User: The target is a DUF6457 domain-containing protein from Micrococcales, or possibly one domain of it.
Target sequence: MGGCPRAGPPPGRGCGTGARRHPGRQQEATMTNLERWVDALASDLDLDPEVVDIGALLDLARDAAHGIERPAAPLTTFVAGYVAGLAAHDGSGRTVQDVLDRTAELALAWTPEPELPGTAAQAETQD
Starting antibody Fv: VH: QVQLVQSGAEVKKPGSSVKVSCKASGGTFSSPGTSWVRQAPGQGLEWMGGIYEFFGLTNYAQKFQGRVTITADESTSTAYMELSSLRSEDTAVYYCARRLGRGRTRNAFDVWGQGTMVTVSS VL: QSVLTQPPSVSGAPGQRVTISCTGGNSNIGGGNAVHWYQQLPGAAPKLLIYGNTNRPSGVPDRFSGSQSGTSASLAITGLQADDEADYYCQSRDRLSARKFFGGGTQLTVL

Backbone model:
């Protein structure tokens, strides 16, 4: 009886982590677990796991969350991955890392729209 | 310019644990990631593991899996490394270091703490 | 055994050039992972000397240079000075596991 994908015993049967049984570990995500997930996902979707640089994607997600807002992280990583996939076949020579780096630059250069433009008209519409 | 300041030297008995702290000061940016590197007397640098503080995500060298725990408290800008079941071979200077965290150079360590000597002896 | 292999020692006279090699494999240097170099003066913490194969941080003089080819990288030091006497480490990572490794270190002696 492995995970919880089927009807099984109630909670406490080892589904998920044993976080409450391992003080000091239950609040950490680990790279090892992410590696296993990426391997499983790549196997199911017929993707070479070598194309997935977990660390670089995490840095991009952080940059998007800080540069725009937290929900931008999944949007940004999806767009970067899609563009990287297209670039693999468009003859440009762009690598996955090239796309990730460019995307990170854009996220970090993002200027939030001012609450309103700093003109008198904008200040009046704010009030 | 970020500075990393570590807790002081420790003398420990075999079988005990040690927890070393690493406090960042002088910066206002989110941490891109903190690693721990040790150096036994007369030996080279050995990467032990690291944490991506933003995600609470840890990555440990296989050699230390199960004995090392790396944590961070972003409210105090402090990372911690705890090494359990100490042996005489764990006698070393323990450094914390920060990653650059961007571009193709993201895994370089550009800021280092001063080091913490941990001596394990009976 | 270090994943990255460096010579244990090199030496040179003041004003001369030395090189320090760092040899890895296809899963690290040969897989497109950058090599970073650190200088460790006696009794001091390591200091970033070269990053991303070839880049110098502010304050590192241009007589230090890095290069990479295939599964190997090299640090070159020209115009050797007495205070270059230190240990030098290369560093890279395994792309799949994202684990990091240092070379075994090279002791530079200035004669």
Where is the site?

Reply: It spans a loop at target E28–T30 and nearby helices, with hydrophobic M31, L34 and L58, acidic E50, D59, D63 and D101, and basic R62. HC and LC mark the antibody's heavy and light chains, each numbered sequentially. All structures and binding outcomes here are computed, not measured.

User: Which direction does binding move with HC T58N plus LC L96A?

Reply: Upward, as predicted, so this mutant becomes the parent sequence. HC N58 keeps a backbone hydrogen bond with target M31 but loses threonine's contacts with E28 and A29. LC A96 only grazes target E50, which leucine lay against. Elsewhere, LC R99 gains bonds to target T32 and E35. Neither mutation can be credited alone.

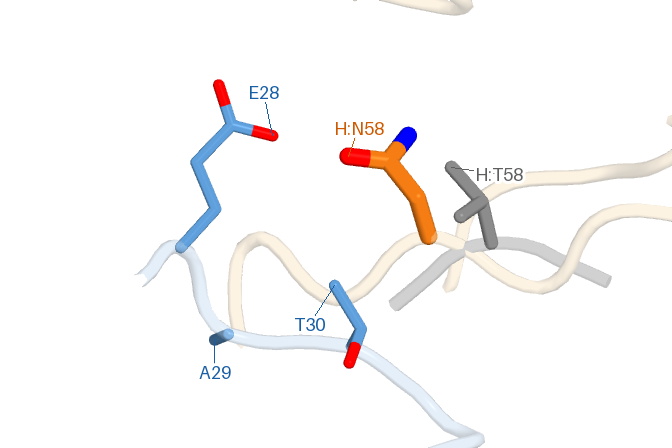
HC T58N near target E28, A29 and T30, with the old side chain gray, the new orange and the target blue. These views use one predicted model apiece and draw its polar contacts as dashes; the discussion ignores those that don't recur across predictions.

User: Does the LC R95H mutant enhance binding?

Reply: No, predicted binding is about the same, and the parent sequence stays. Both residues hydrogen-bond to the target E50 backbone and touch D53, suggesting arginine's charge is dispensable here.

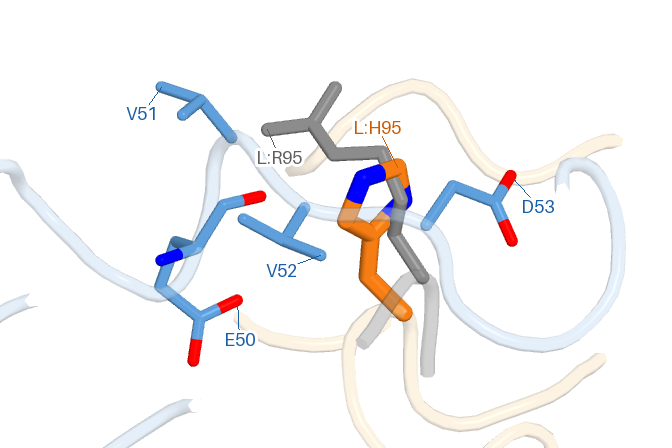
LC R95H beside target E50 and D53.

User: Tell me what LC R95Y with LC R99Q does to affinity.

Reply: It lowers predicted affinity. LC Y95 keeps the bond to target E50 but leaves D53. Neutral LC Q99 loses arginine's hydrogen bond to target T32 and salt bridge with E35. Either change could be responsible.

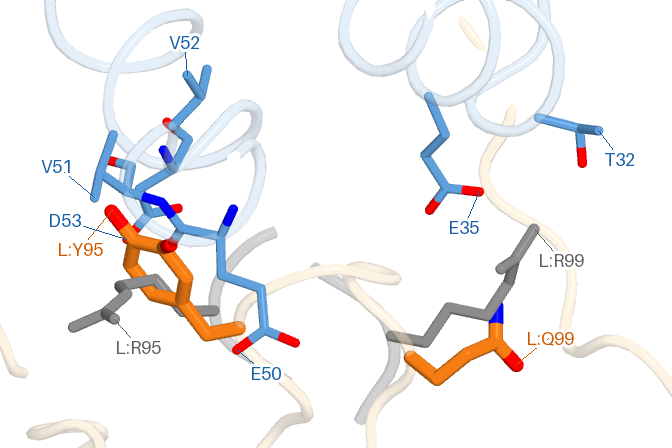
LC R95Y and LC R99Q with target T32, E35, E50 and D53.

User: Which way does binding go with HC G103D?

Reply: Sharply downward in the prediction, with no reliable placement of the antibody. The glycine, in CDR-H3, brushes target D101, so aspartate probably brings both crowding and charge repulsion.

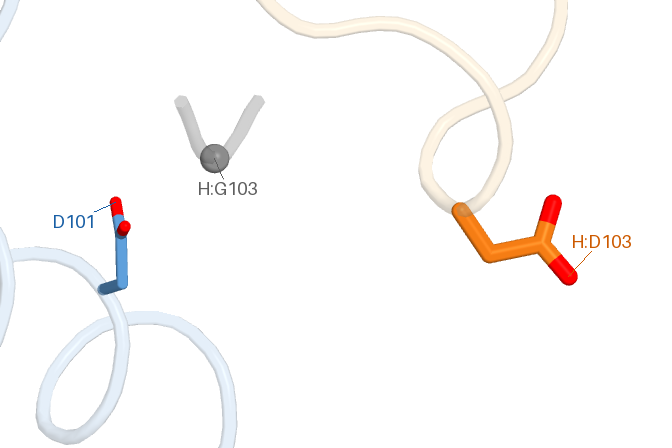
HC G103D near target D101, overlaid on the parent sequence's pose.

User: Does LC A96R improve binding?

Reply: Yes, it improves predicted binding and is carried forward. Where alanine hardly reached the target, arginine forms a salt bridge with D39, rests against P49 and E50, and makes a backbone hydrogen bond with I54. A long, positive side chain seems to suit this acidic patch.

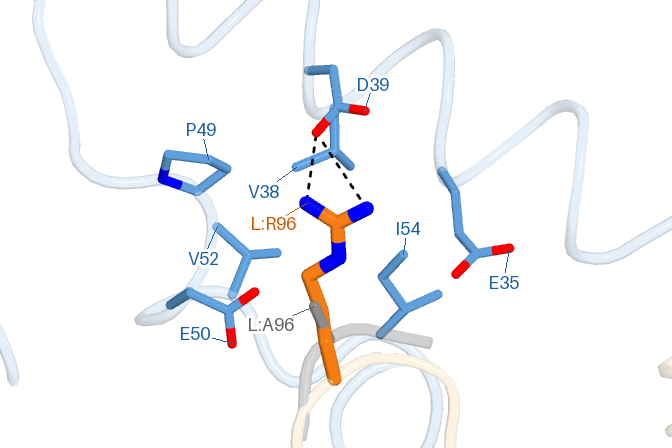
LC A96R with target D39, P49, E50 and I54.

User: What do HC L57V and LC A98S do to affinity?

Reply: They raise predicted affinity, and both enter the parent sequence. HC V57 keeps leucine's contacts with target A29, T30 and L34 and adds L58, while LC 98 trades a faint touch on target G55 for one on M31. HC Y52 and F55 gain packing, though LC R99 loses its bridge to target E35. Snugger hydrophobic packing may explain the gain, but neither mutation is isolated.

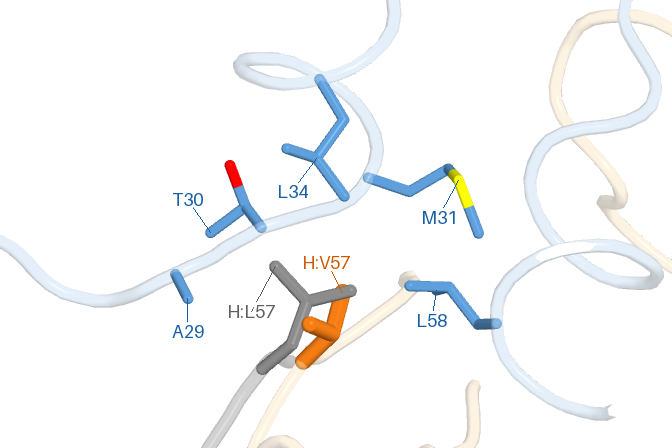
HC L57V among target A29, T30, L34 and L58.

User: Where does HC F55Y take binding?

Reply: Downward, by prediction. Phenylalanine lies against target L58, A61 and R62. Tyrosine hydrogen-bonds to the L58 and R62 backbone but keeps only the L58 packing, and HC R102 loses its salt bridge with target D63. The new bonds apparently do not repay those losses.

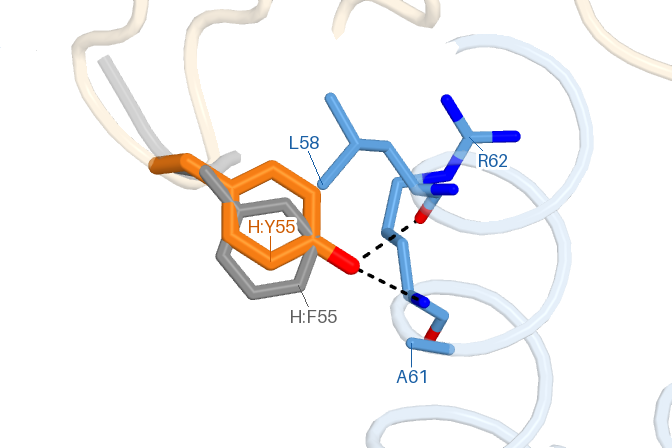
HC F55Y against target L58, A61 and R62.

User: Does the mutant with HC Y52M and HC N58R bind better?

Reply: No, predicted binding is far weaker, and the pose is uncertain. In the parent sequence, HC Y52 covers target M31, G55 and L58, while HC N58 hydrogen-bonds with target E28, A29 and M31. Losing the ring or crowding that loop could each disrupt the fit.

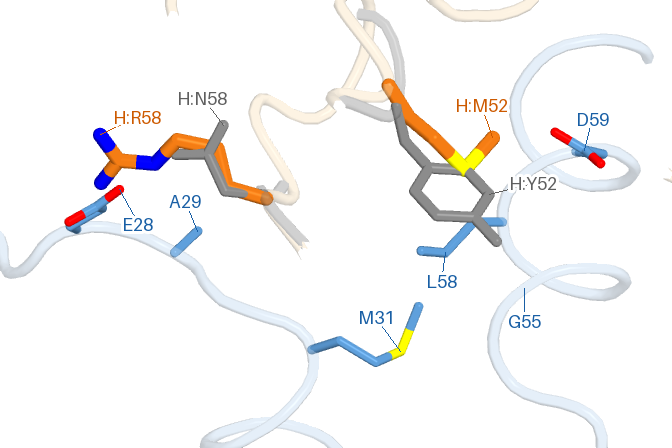
HC Y52M and HC N58R near target E28, A29, M31, G55 and L58, overlaid on the parent sequence's pose.

User: Tell me how HC N59Y with HC R99H affects affinity.

Reply: It greatly lowers predicted affinity. HC Y59 touches target M31 as asparagine did, but HC H99, shorter and mostly neutral, loses arginine's salt bridge with target D59. That is the likelier cause, though the tyrosine may contribute.

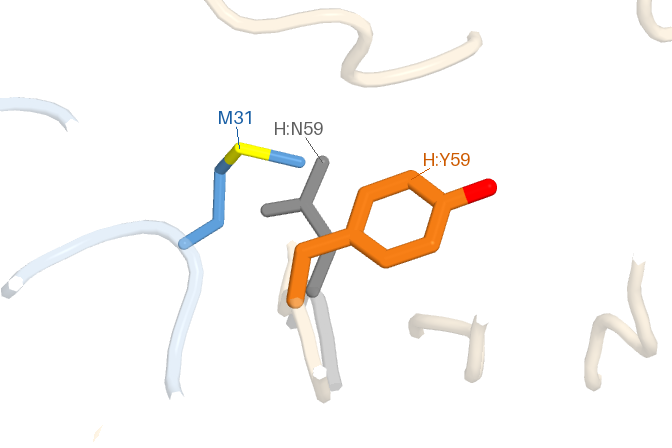
HC N59Y beside target M31.

User: Which direction does binding move with HC V57A plus LC R99Y?

Reply: Steeply downward, as modelled. Valine nestles among target A29, T30, L34 and L58, whereas alanine only skims A29 and L58. LC 99 grazes target T32 with either side chain. The contacts point toward an underfilled hydrophobic patch, without proving it.

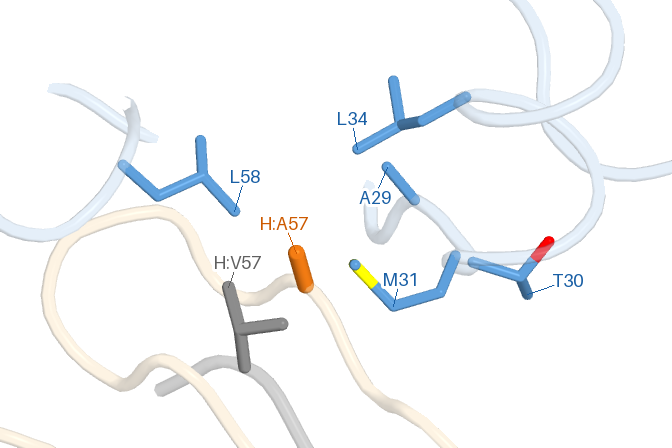
HC V57A with target A29, T30, L34 and L58.

User: Do HC Y52H and HC G101Y enhance binding?

Reply: No, they reduce predicted binding. HC H52 gives up target M31 and G55, keeps L58, and gains R62 and a hydrogen bond to D59. HC Y101 presses on target D59, which glycine scarcely met, and bonds to R62. The pose shifts and HC N58 loses its backbone bonds to target A29 and M31, perhaps outweighing the additions.

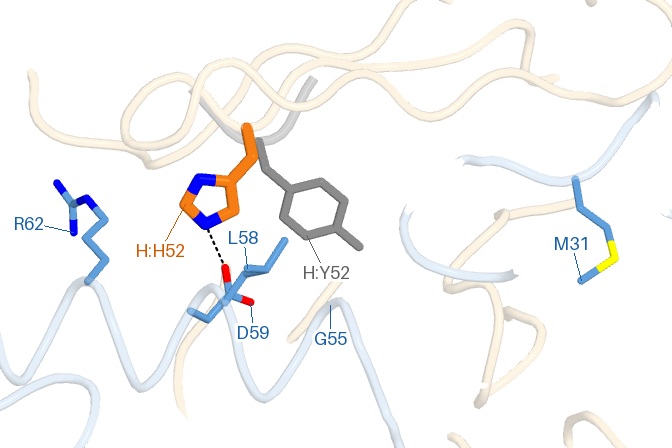
HC Y52H with target M31, G55, L58, D59 and R62.

User: What happens to affinity with HC Y52G and HC F55V?

Reply: Predicted affinity falls steeply, and no dependable pose emerges. Both rings flanked target L58, with HC Y52 also covering M31 and HC F55 reaching A61. Smaller residues presumably leave this surface poorly covered.

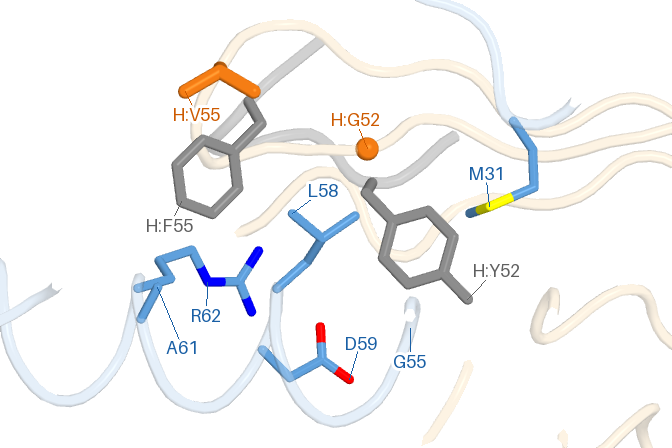
HC Y52G and HC F55V with target M31, G55, L58, A61 and R62.

User: Which way does binding go with HC Y52G plus LC R95F?

Reply: Far downward in the prediction, again without a trustworthy pose. LC R95 only brushes target E50 and D53 in the parent sequence, so suspicion falls on losing the HC Y52 ring, although Y52G never appears alone.

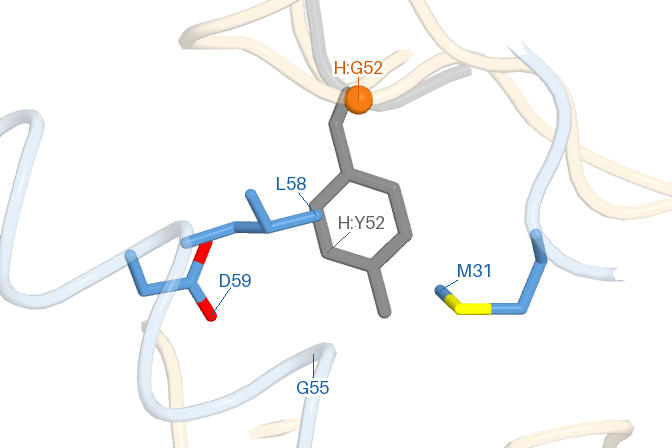
HC Y52G near target M31, G55 and L58, overlaid on the parent sequence's pose.

User: Does combining HC G101L and LC S98Y strengthen binding?

Reply: No, it weakens predicted binding. Both replace small residues that hardly touched the target. HC L101 leans on target D59, and LC Y98 meets I54 and hydrogen-bonds to T32. But the pose moves, separating HC Y52 from target M31 and HC V57 from T30 and L58. The added bulk may displace better contacts.

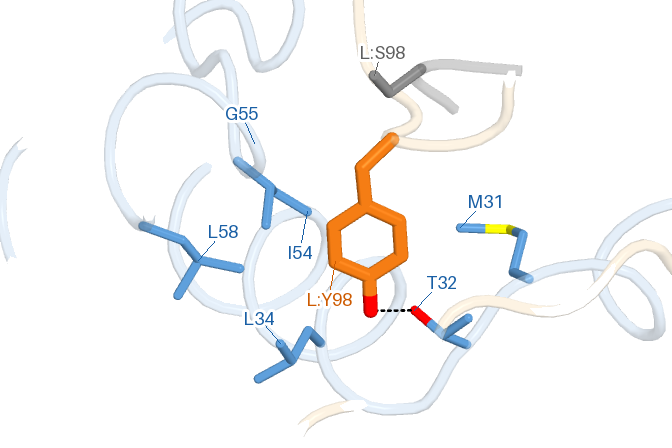
LC S98Y with target M31, T32 and I54.

User: Tell me what HC Y52R with LC R93Y does to affinity.

Reply: It lowers predicted affinity. HC R52 gains a salt bridge with target D59 and a bond to the G55 backbone but abandons M31. LC Y93 touches target D53 without arginine's salt bridge. The pose shifts, and HC N58 loses its backbone pairing. Either mutation could account for the decline.

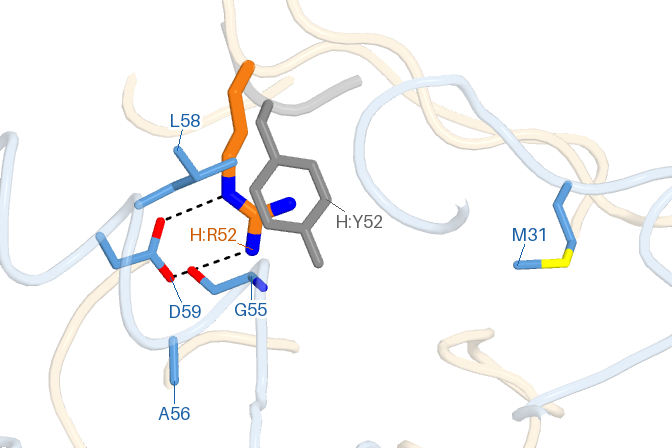
HC Y52R with target M31, G55, L58 and D59.

User: Which direction does binding move with HC S30D plus HC N58T?

Reply: Upward, as predicted, and both are kept. HC D30 forms a salt bridge with target R62, where serine had no stable contact. HC T58, the original residue, keeps asparagine's bonds while adding packing against target E28 and another bond to the A29 backbone. Both plausibly help, but their shares are unknown.

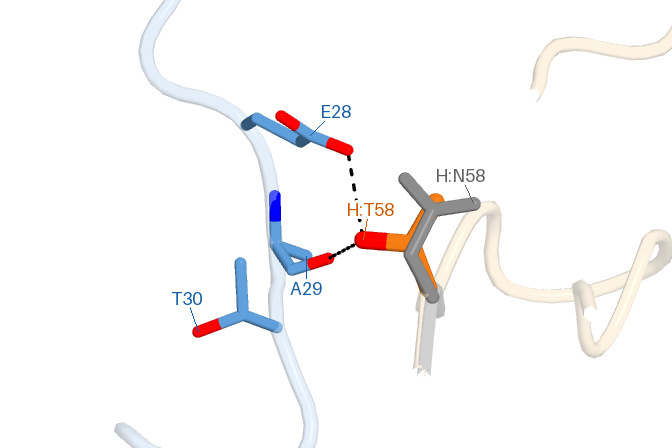
HC N58T beside target E28, A29 and T30.

User: Which design is best overall?

Reply: That last mutant, predicted to bind far better than the start, with a confidently modelled interface. It carries HC S30D, HC L57V, LC L96R and LC A98S.
Final sequence: VH: QVQLVQSGAEVKKPGSSVKVSCKASGGTFDSPGTSWVRQAPGQGLEWMGGIYEFFGVTNYAQKFQGRVTITADESTSTAYMELSSLRSEDTAVYYCARRLGRGRTRNAFDVWGQGTMVTVSS VL: QSVLTQPPSVSGAPGQRVTISCTGGNSNIGGGNAVHWYQQLPGAAPKLLIYGNTNRPSGVPDRFSGSQSGTSASLAITGLQADDEADYYCQSRDRRSSRKFFGGGTQLTVL

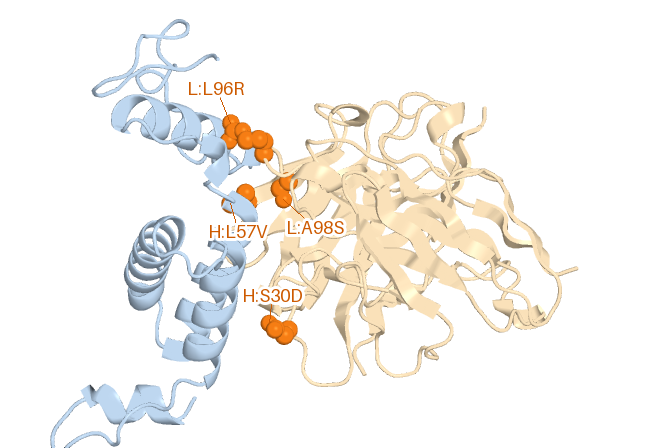
The final complex, with the target pale blue, the binder pale orange and side chains that differ from the start as orange spheres.

User: What does this target want from a binder?

Reply: The predictions favor a hydrophobic center: tyrosine at HC 52, phenylalanine at HC 55 and valine at HC 57, covering target M31, L34, L58 and A61. Beside it, HC T58 pairs with the target backbone at A29 and M31. HC F54 lies against target R62, A65, H66 and R70, though no mutant tests it.

Around that center, they favor complementary charges. The clearest case is LC R96 facing target D39 and E50. The best design also pairs HC R99 with target D59, HC R102 with D63, HC R106 with D59 and D101, LC R93 with D53, and HC D30 with R62. LC 95 accepts arginine or histidine.

They disfavor aspartate at HC 103 and tyrosine at HC 55. With less certainty, since these mutations come in pairs, they also disfavor replacing HC Y52 or HC R99, shrinking HC 57 to alanine, and adding bulk at HC 101 or LC 98. New contacts seem to be a poor trade when they disturb the central packing.